# Recognition of a helical surface on a PadR family regulator

A surface that mixes hydrocarbon side chains, charged groups and exposed backbone poses a double problem: a binder must cover the nonpolar parts while leaving the polar ones in contact with water or a suitable partner. Here the surface belonged to a DNA-binding PadR family transcriptional regulator from Sphingopyxis sp. JAI128, and the binder was a helical miniprotein of 91 residues.

Target sequence: MTGELRRGSLVIAVLCGLQEERSGGALKVRLADSGVSITEGALYPMLRRLEVQGLLQSQWRMHDSRKKRFYLLTPDGQRARDFLLSNWRTFDTAFEGLRS

Starting binder: SITEEELILFIIAVNIEHMQNLARIVEKKIKNEPLSEELKEIIRNLLRIIRDFSNRHERILKKMGTKESKKRIKELKEIKKRIKKLEKMLD

Co-folded model of the target and the binder:
């Protein structure tokens, strides 16, 4: 039950996973560590869409002698995350009673 | 930069997807498992929360006059129809 819920709310997970600036690869690892599995084919189009919408921004940086694109929430992205997380906690708290 | 209206529509769109997923999961549980009266009450509470969010979002959207806001209102009405059906299945 909980796994299907996480899959269905990938946008919320991505916004929460960018509480700190991260590369796309690091974000994917961070999400997997939290039990959220997402393919690169789904993740990067979502990141692009959120950036076009003004909720993310990205910047190229040198990291370990390689150029990597790092993503960061804009102020609007932070507001969206906070609202969605608050709503999510209400749903998740009610849903915890169904886990077994 | 994103407008306040665009931000509200984004938030509501994500919440709609989330509520649709919850309803789908709940429906599978109702149809595929024997439910104790305790579990039925937990499910009824979750369905009531989904309805409450749907009603609040619909009220916000009705103050807008865009094509997107009207599309989201239709989705919220479908969610509420689904919630009512699921509540009857628990009776």
């Amino acid at each position: 039950m909980t796994g299907e819920l996480r899959r269905g709310s990938l946008v919320i997970a991505v916004l929460c996973g960018l509480q700190e600036e991260r590369s796309g690869g690091a974000l994917k690892v961070r999400l997997a560590d939290s039990g959220v599995s997402i393919t690169e084919g789904a993740l990067y189009p979502m990141l692009r869409r959120l950036e076009v919408q003004g909720l993310l921004q990205s910047q190229w940086r040198m990291h370990d002698s390689r150029k990597k694109r790092f993503y960061l929430l804009t102020p609007d992205g932070q507001r969206a995350r906070d609202f969605l997380l608050s709503n999510w906690r209400t749903f998740d708290t009610a849903f915890e009673g169904l886990r077994s | 930069s994103i407008t306040e209206e665009e931000l509200i529509l984004f938030i509501i769109a994500v919440n709609i997807e989330h509520m649709q997923n919850l309803a789908r999961i709940v429906e599978k549980k109702i149809k595929n498992e024997p439910l104790s009266e305790e579990l039925k009450e937990i499910i009824r509470n979750l369905l009531r929360i989904i309805r409450d969010f749907s009603n609040r979002h619909e009220r916000i959207l009705k103050k807008m006059g865009t094509k997107e806001s009207k599309k989201r209102i239709k989705e919220l009405k479908e969610i509420k129809k689904r919630i009512k059906k699921l509540e009857k299945m628990l009776d």

All structures were computed, and all binding effects were predicted from them rather than measured. Binder helix 1 ran from target D76 and R79, across a largely nonpolar stretch, to target F95 and L98. Helix 2 lay beside it, along the target segment from N87 to L98. Each mutant was made from and compared with the reference, the best design up to that point.

## Helix 1 at target L55 and G8

On a first assessment, the binder mutation F10Y appeared to hurt predicted binding severely. The phenyl ring had rested among target V11, L15, L50, Q53, L55 and A80, whereas the mutant could not be placed reliably on the target. A hydroxyl may have been hard to fit or to dehydrate in these mostly nonpolar surroundings. The starting design remained the reference.

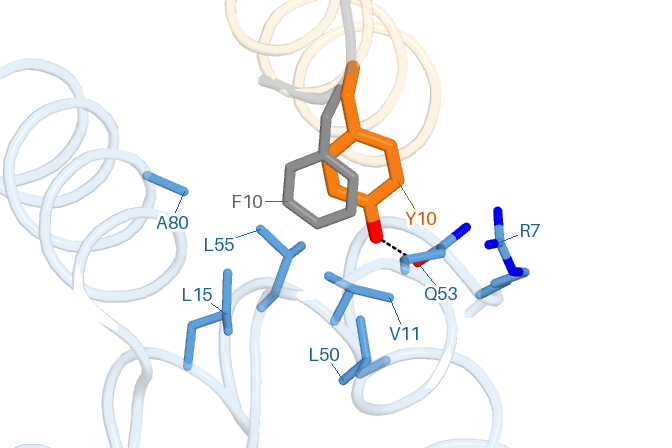
Binder mutation F10Y, with the old side chain gray, the new one orange, and target residues including V11, L50 and L55 blue. Here and below, any dashes link polar atoms that lie close in one sampled model; the text counts only contacts that most of the models share.

Against the target, the N21E form was predicted to perform better than the reference. Asparagine had touched target G8 and hydrogen-bonded to its backbone. Glutamate lay against target R6 and R7 and bonded to the backbone of both R7 and G8. A carboxylate is a good acceptor for backbone NH groups, and the neighbouring arginines probably made its charge welcome. N21E was carried forward.

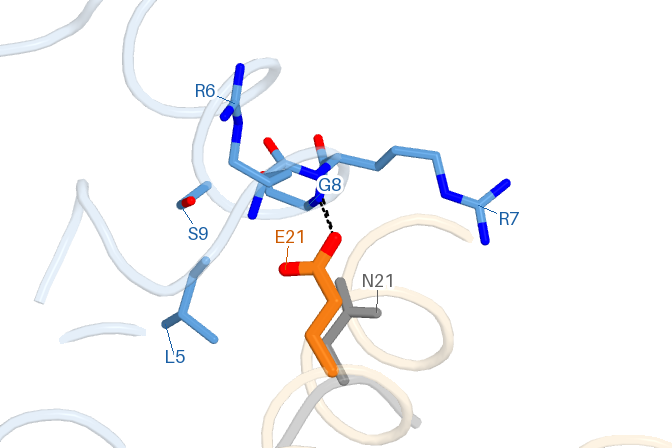
Binder mutation N21E beside the target segment from L5 to S9.

## The ends of the interface, at target L98 and R79

Put simply, L39F was expected to make the binder hold less tightly, and it was not kept. Leucine in helix 2 had packed against target L98, but the larger ring only grazed target G97 and L98, suggesting a poorer match of shape. Binder I50 gained contact with target F91, while binder E21 lost its hydrogen bonds to the target backbone.

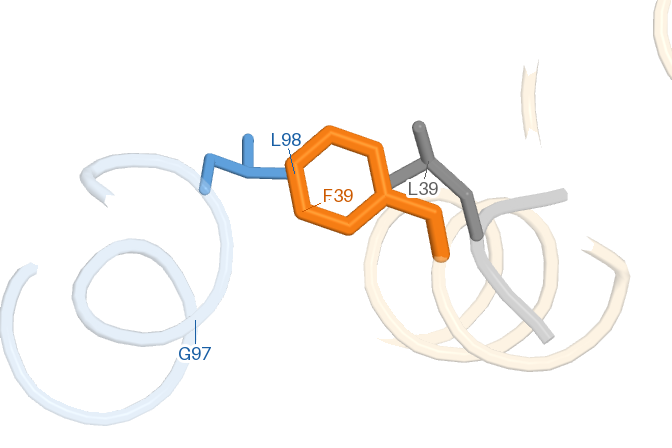
Binder mutation L39F with target G97 and L98.

In the variant combining L7I and I11V, the modelled association was weaker than in the reference. On helix 1, position 7 exchanged target R79 for D76 and F83 while retaining A80, and position 11 still met target A80, F83 and L84. Binder N15 even gained a hydrogen bond to target N87. The contacts thus gave no clear explanation, and neither mutation could be blamed alone. Both were dropped.

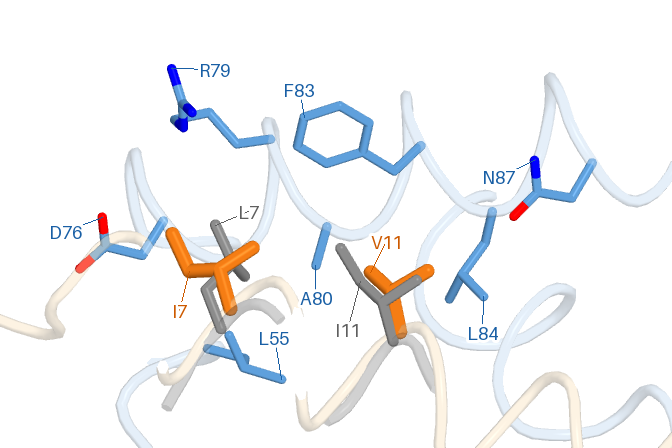
Binder mutations L7I and I11V among target D76, R79, A80, F83 and L84.

Taken together, E17H and K29V appeared to hurt predicted binding greatly, and neither was retained. Both helix 1 residues had been marginal, with binder E17 brushing target R7 and G8 and binder K29 brushing target L98. The mutant yielded no dependable arrangement of the complex. Lost charges or the low helix propensity of valine might have mattered, but the cause remained open.

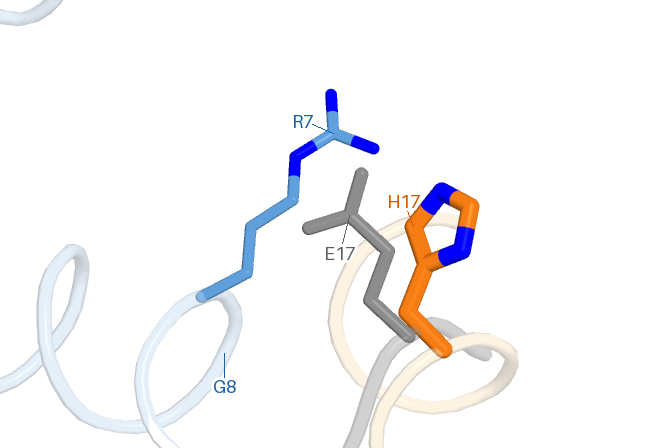
The E17H mutation of the binder near target R7 and G8.

The L7E form was computed to perform far worse against the target than the reference. Leucine had covered target R79 and A80; with glutamate, the binding geometry became uncertain. Although an arginine was nearby, the position probably called for hydrocarbon packing, and a carboxylate pressed against alanine would be costly to strip of water. Leucine stayed.

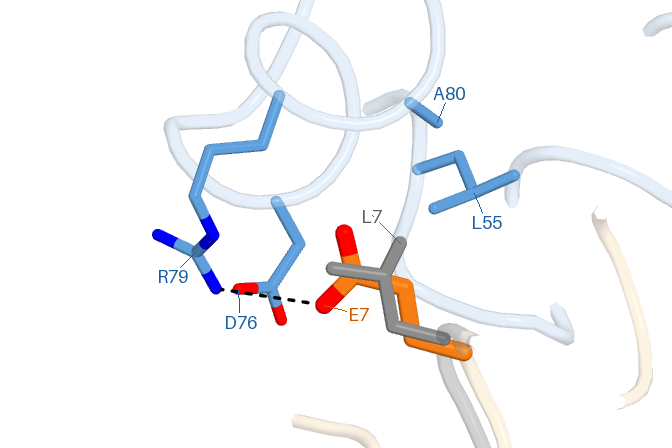
Binder mutation L7E with target L55, D76, R79 and A80.

## The centre, around target S9, W88 and F91

In plain terms, H18L loosened the predicted hold on the target and was set aside. Histidine in helix 1 had contacted the rings of target W88 and F91. Leucine kept W88 but otherwise met target G8 and S9, where its side chain could offer no hydrogen bond, a possible reason for the decline. Binder V14 also lost target V11, and binder E21 lost target R6.

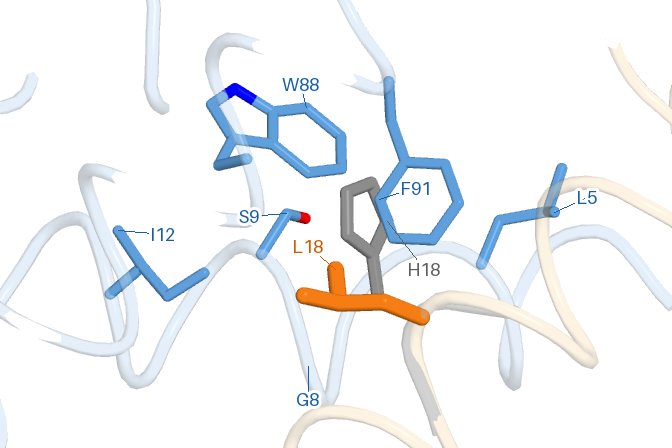
Binder mutation H18L among target G8, S9, W88 and F91.

With H18N and T66S together, predicted binding was stronger than in the reference, and both were carried forward. Binder N18 touched target G8 and W88 and hydrogen-bonded to the backbone of target S9. Binder N15 gained a hydrogen bond to target N87 and binder E17 met target R7, although binder E21 lost its bond to target G8. Loop position 66 had no persistent target contact in either form, so asparagine was the likelier contributor, but the mutations were never separated.

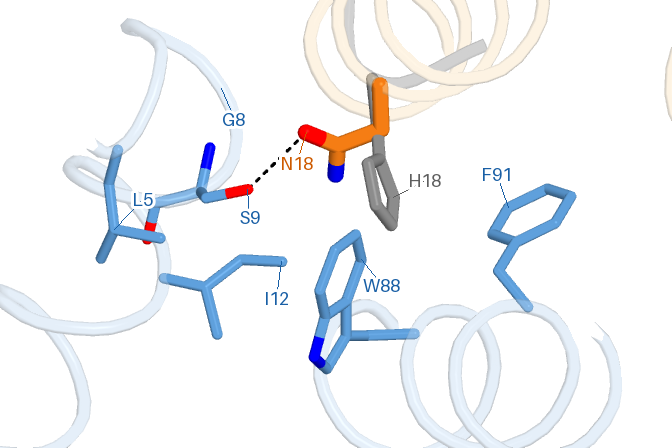
Binder mutation H18N among target G8, S9, W88 and F91.

Assessment of F53I indicated a large loss of predicted binding. The helix 2 phenylalanine had spanned target N87, T90 and F91, whereas isoleucine reached only F91. Contacts also shifted near the target's amino terminus. A compact, branched side chain apparently could not replace the broad face of the ring, and F53 was retained.

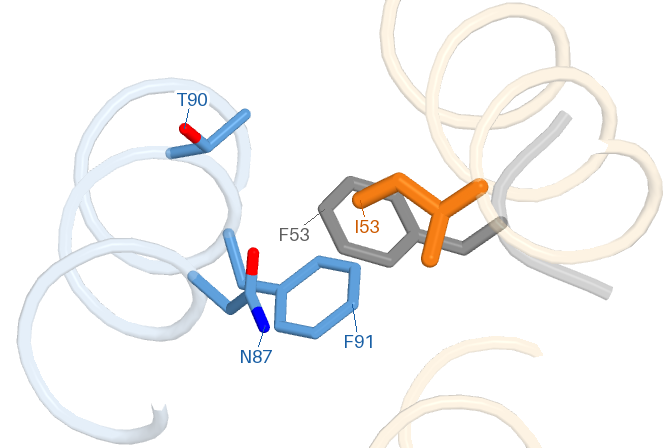
Binder mutation F53I facing target N87, T90 and F91.

Against the target, the M19I form fared worse than the reference in the prediction and was discarded. Methionine in helix 1 had reached target F91; isoleucine met target W88 instead. Other packing disappeared, including that of binder F53 with target T90. The longer, unbranched methionine probably adapted better to this aromatic surface.

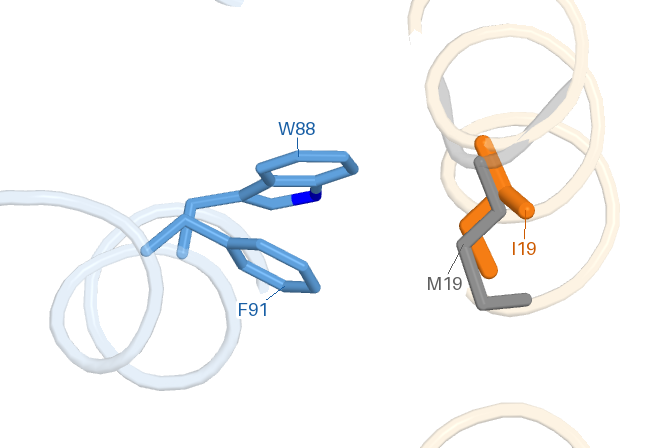
Binder mutation M19I beside target W88 and F91.

## Helix 2 and the margins of helix 1

Put simply, L39K was predicted to make the binder hold more tightly. Lysine preserved the contact with target L98 and added a hydrogen bond to the backbone of target S100. Its methylene chain could plausibly stand in for leucine while its amino group supplied a donor that both leucine and phenylalanine lacked. Packing shifted elsewhere, with binder N18 losing target W88. This mutant became the reference.

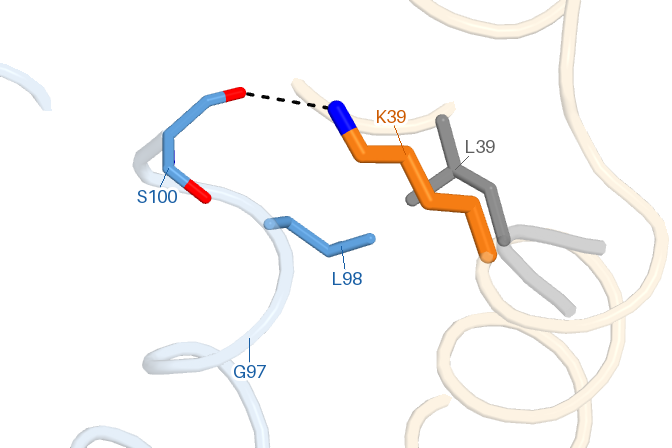
Binder mutation L39K with target G97, L98 and S100.

In the I43A variant, computed binding was about as strong as in the reference. Alanine still touched target L98, as isoleucine had, suggesting that little bulk was needed at this point on helix 2. Binder N18 regained target W88, while binder I2 lost a backbone hydrogen bond to target D76. The reference was unchanged.

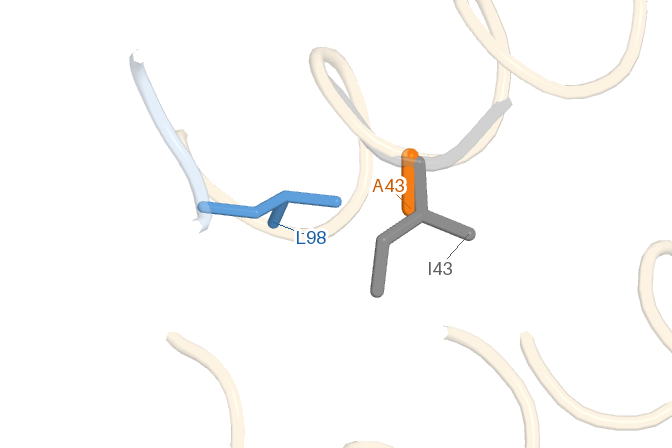
Binder mutation I43A next to target L98.

The pair S1H and R24E appeared neutral for predicted binding and was not adopted. At the binder's amino terminus, a glancing contact with target D76 gave way to an equally faint one with target G54. Position 24 in helix 1 had no lasting partner with either charge. A hydrogen bond appeared between binder E21 and the backbone of target R6, while that between binder I2 and target D76 was lost.

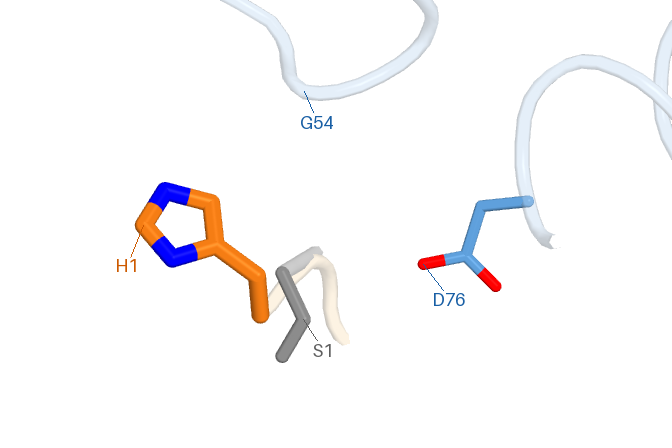
Binder mutation S1H near target G54 and D76.

Against the target, the L46K form was expected to perform far worse than the reference. Leucine in helix 2 had sat against target A94, whereas lysine lay against target F95. Its charge was probably poorly accommodated there, with no hydrogen-bond partner like the one available to binder K39. A new salt bridge between binder E21 and target R6 did not compensate, and leucine was kept.

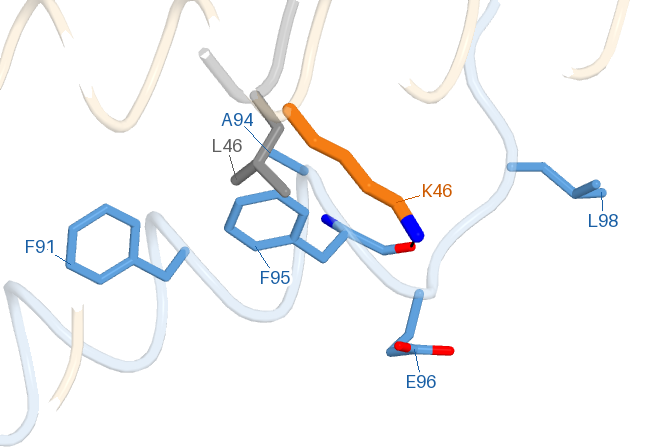
Binder mutation L46K among target F91, A94, F95 and L98.

In short, I49A weakened the modelled hold and was rejected. Alanine, like isoleucine, contacted target F91 from helix 2, but helix 1 contacts changed. Binder N15, N18 and M19 gained interactions with target W88, while binder F10 and I11 lost target L84. The larger side chain may have helped to seat both helices.

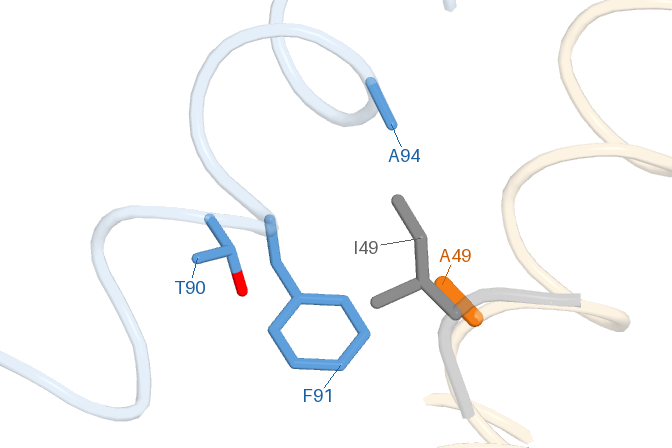
Binder mutation I49A with target T90, F91 and A94.

In the variant bearing R24E alone, predicted affinity was about that of the reference. Neither arginine nor glutamate engaged the target consistently, and the only contact lost was between binder I25 and target E4. As in the earlier paired mutant, the charge reversal was tolerated, and it was not carried forward.

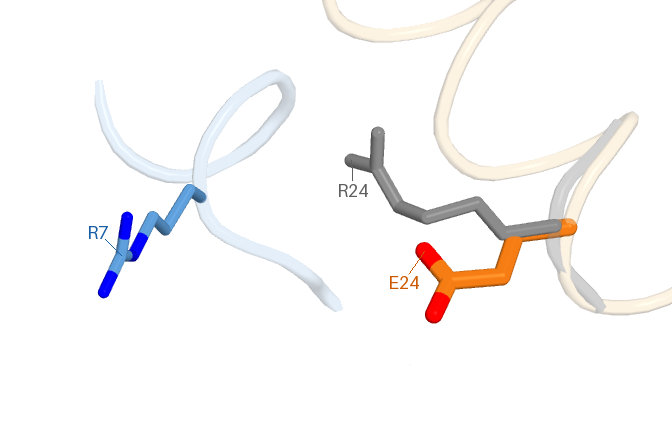
Binder mutation R24E with target R7.

## The start of helix 1 and the outlying helix 3

On assessment, F10V appeared to hurt predicted binding. Phenylalanine had contacted target L50, Q53, L55, A80 and L84, while valine scarcely reached Q53 and L55. Read alongside F10Y, this suggested a site that needed a large side chain but did not tolerate an added hydroxyl. F10 remained.

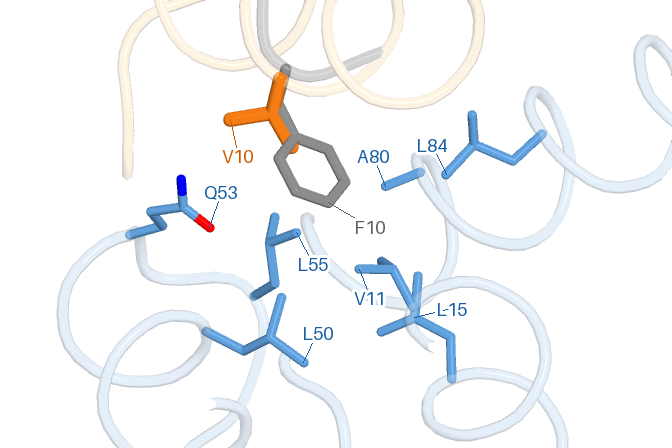
Binder mutation F10V among target L50, Q53, L55, A80 and L84.

The S69A form was computed to perform on a par with the reference, which it did not replace. This helix 3 position made no sustained target contact as serine or alanine, so removing the hydroxyl presumably mattered little to recognition.

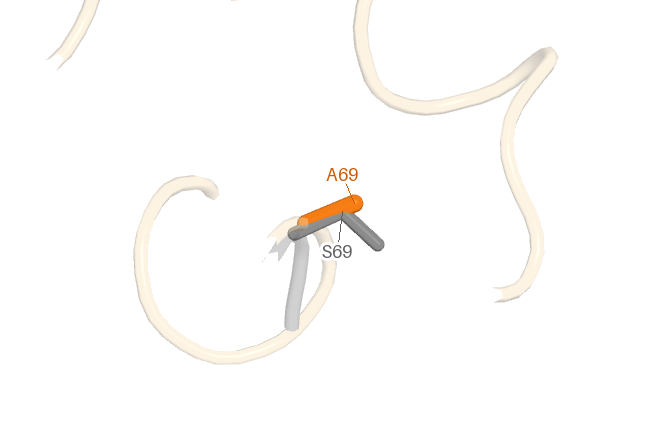
Binder mutation S69A, with no target residue near enough to be drawn.

Put simply, E4H left the predicted hold much as before. Binder E4 had formed a salt bridge with target R79, whereas histidine found no regular partner. Ion pairs at the edge of an interface often contribute little because water competes for both charges, which could explain this tolerance. Glutamate was retained.

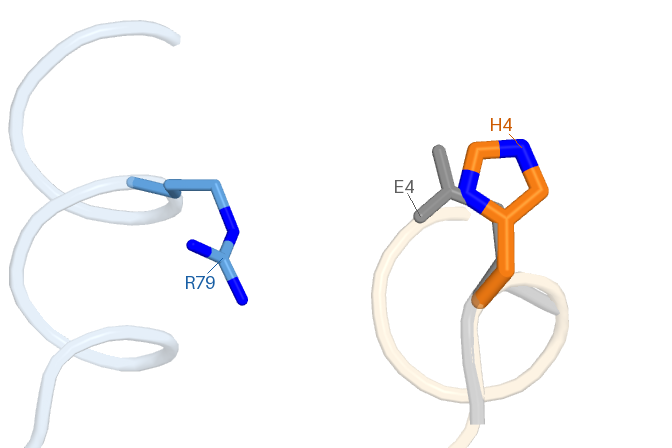
Binder mutation E4H beside target R79.

## The interface as a whole

The best design carried H18N, N21E, L39K and T66S. It was predicted to bind far better than the starting design, and its interface was modelled with confidence.

Final binder: SITEEELILFIIAVNIENMQELARIVEKKIKNEPLSEEKKEIIRNLLRIIRDFSNRHERILKKMGSKESKKRIKELKEIKKRIKKLEKMLD

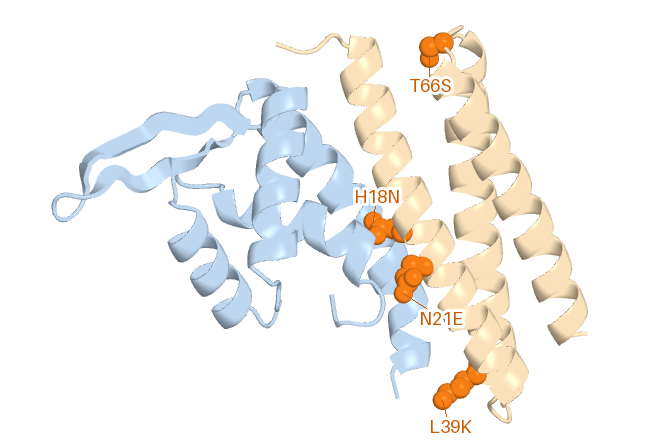
The final complex, with the target pale blue, the binder pale orange, and side chains that differ from the start shown as orange spheres.

The predictions favoured a nonpolar core of well-matched shapes. Binder F10 served the site around target L50 and L55, and binder F53 covered target N87, T90 and F91. Methionine at 19 and isoleucine at 49 were preferred against target F91, as were leucines at 7 and 46 against target A80 and A94, respectively. Binder I11, V14, L22, I25 and I42 added packing, although none was tested alone.

Polar groups were favoured where the target offered backbone: lysine at binder position 39 near target S100, glutamate at 21 near the target's amino terminus, and probably asparagine at 18 near target S9. The explanation for E21 remained tentative, since in the final complex it packed against target E4 and L5 without its earlier hydrogen bonds.

Binder positions 1, 4, 24, 43 and 69 tolerated the substitutions tried. The predictions argued against the charges introduced at 7 and 46, a hydroxyl on the ring at 10, smaller side chains at 10, 49 and 53, branching at 19, leucine at 18 and phenylalanine at 39, as well as the pairs L7I with I11V and E17H with K29V.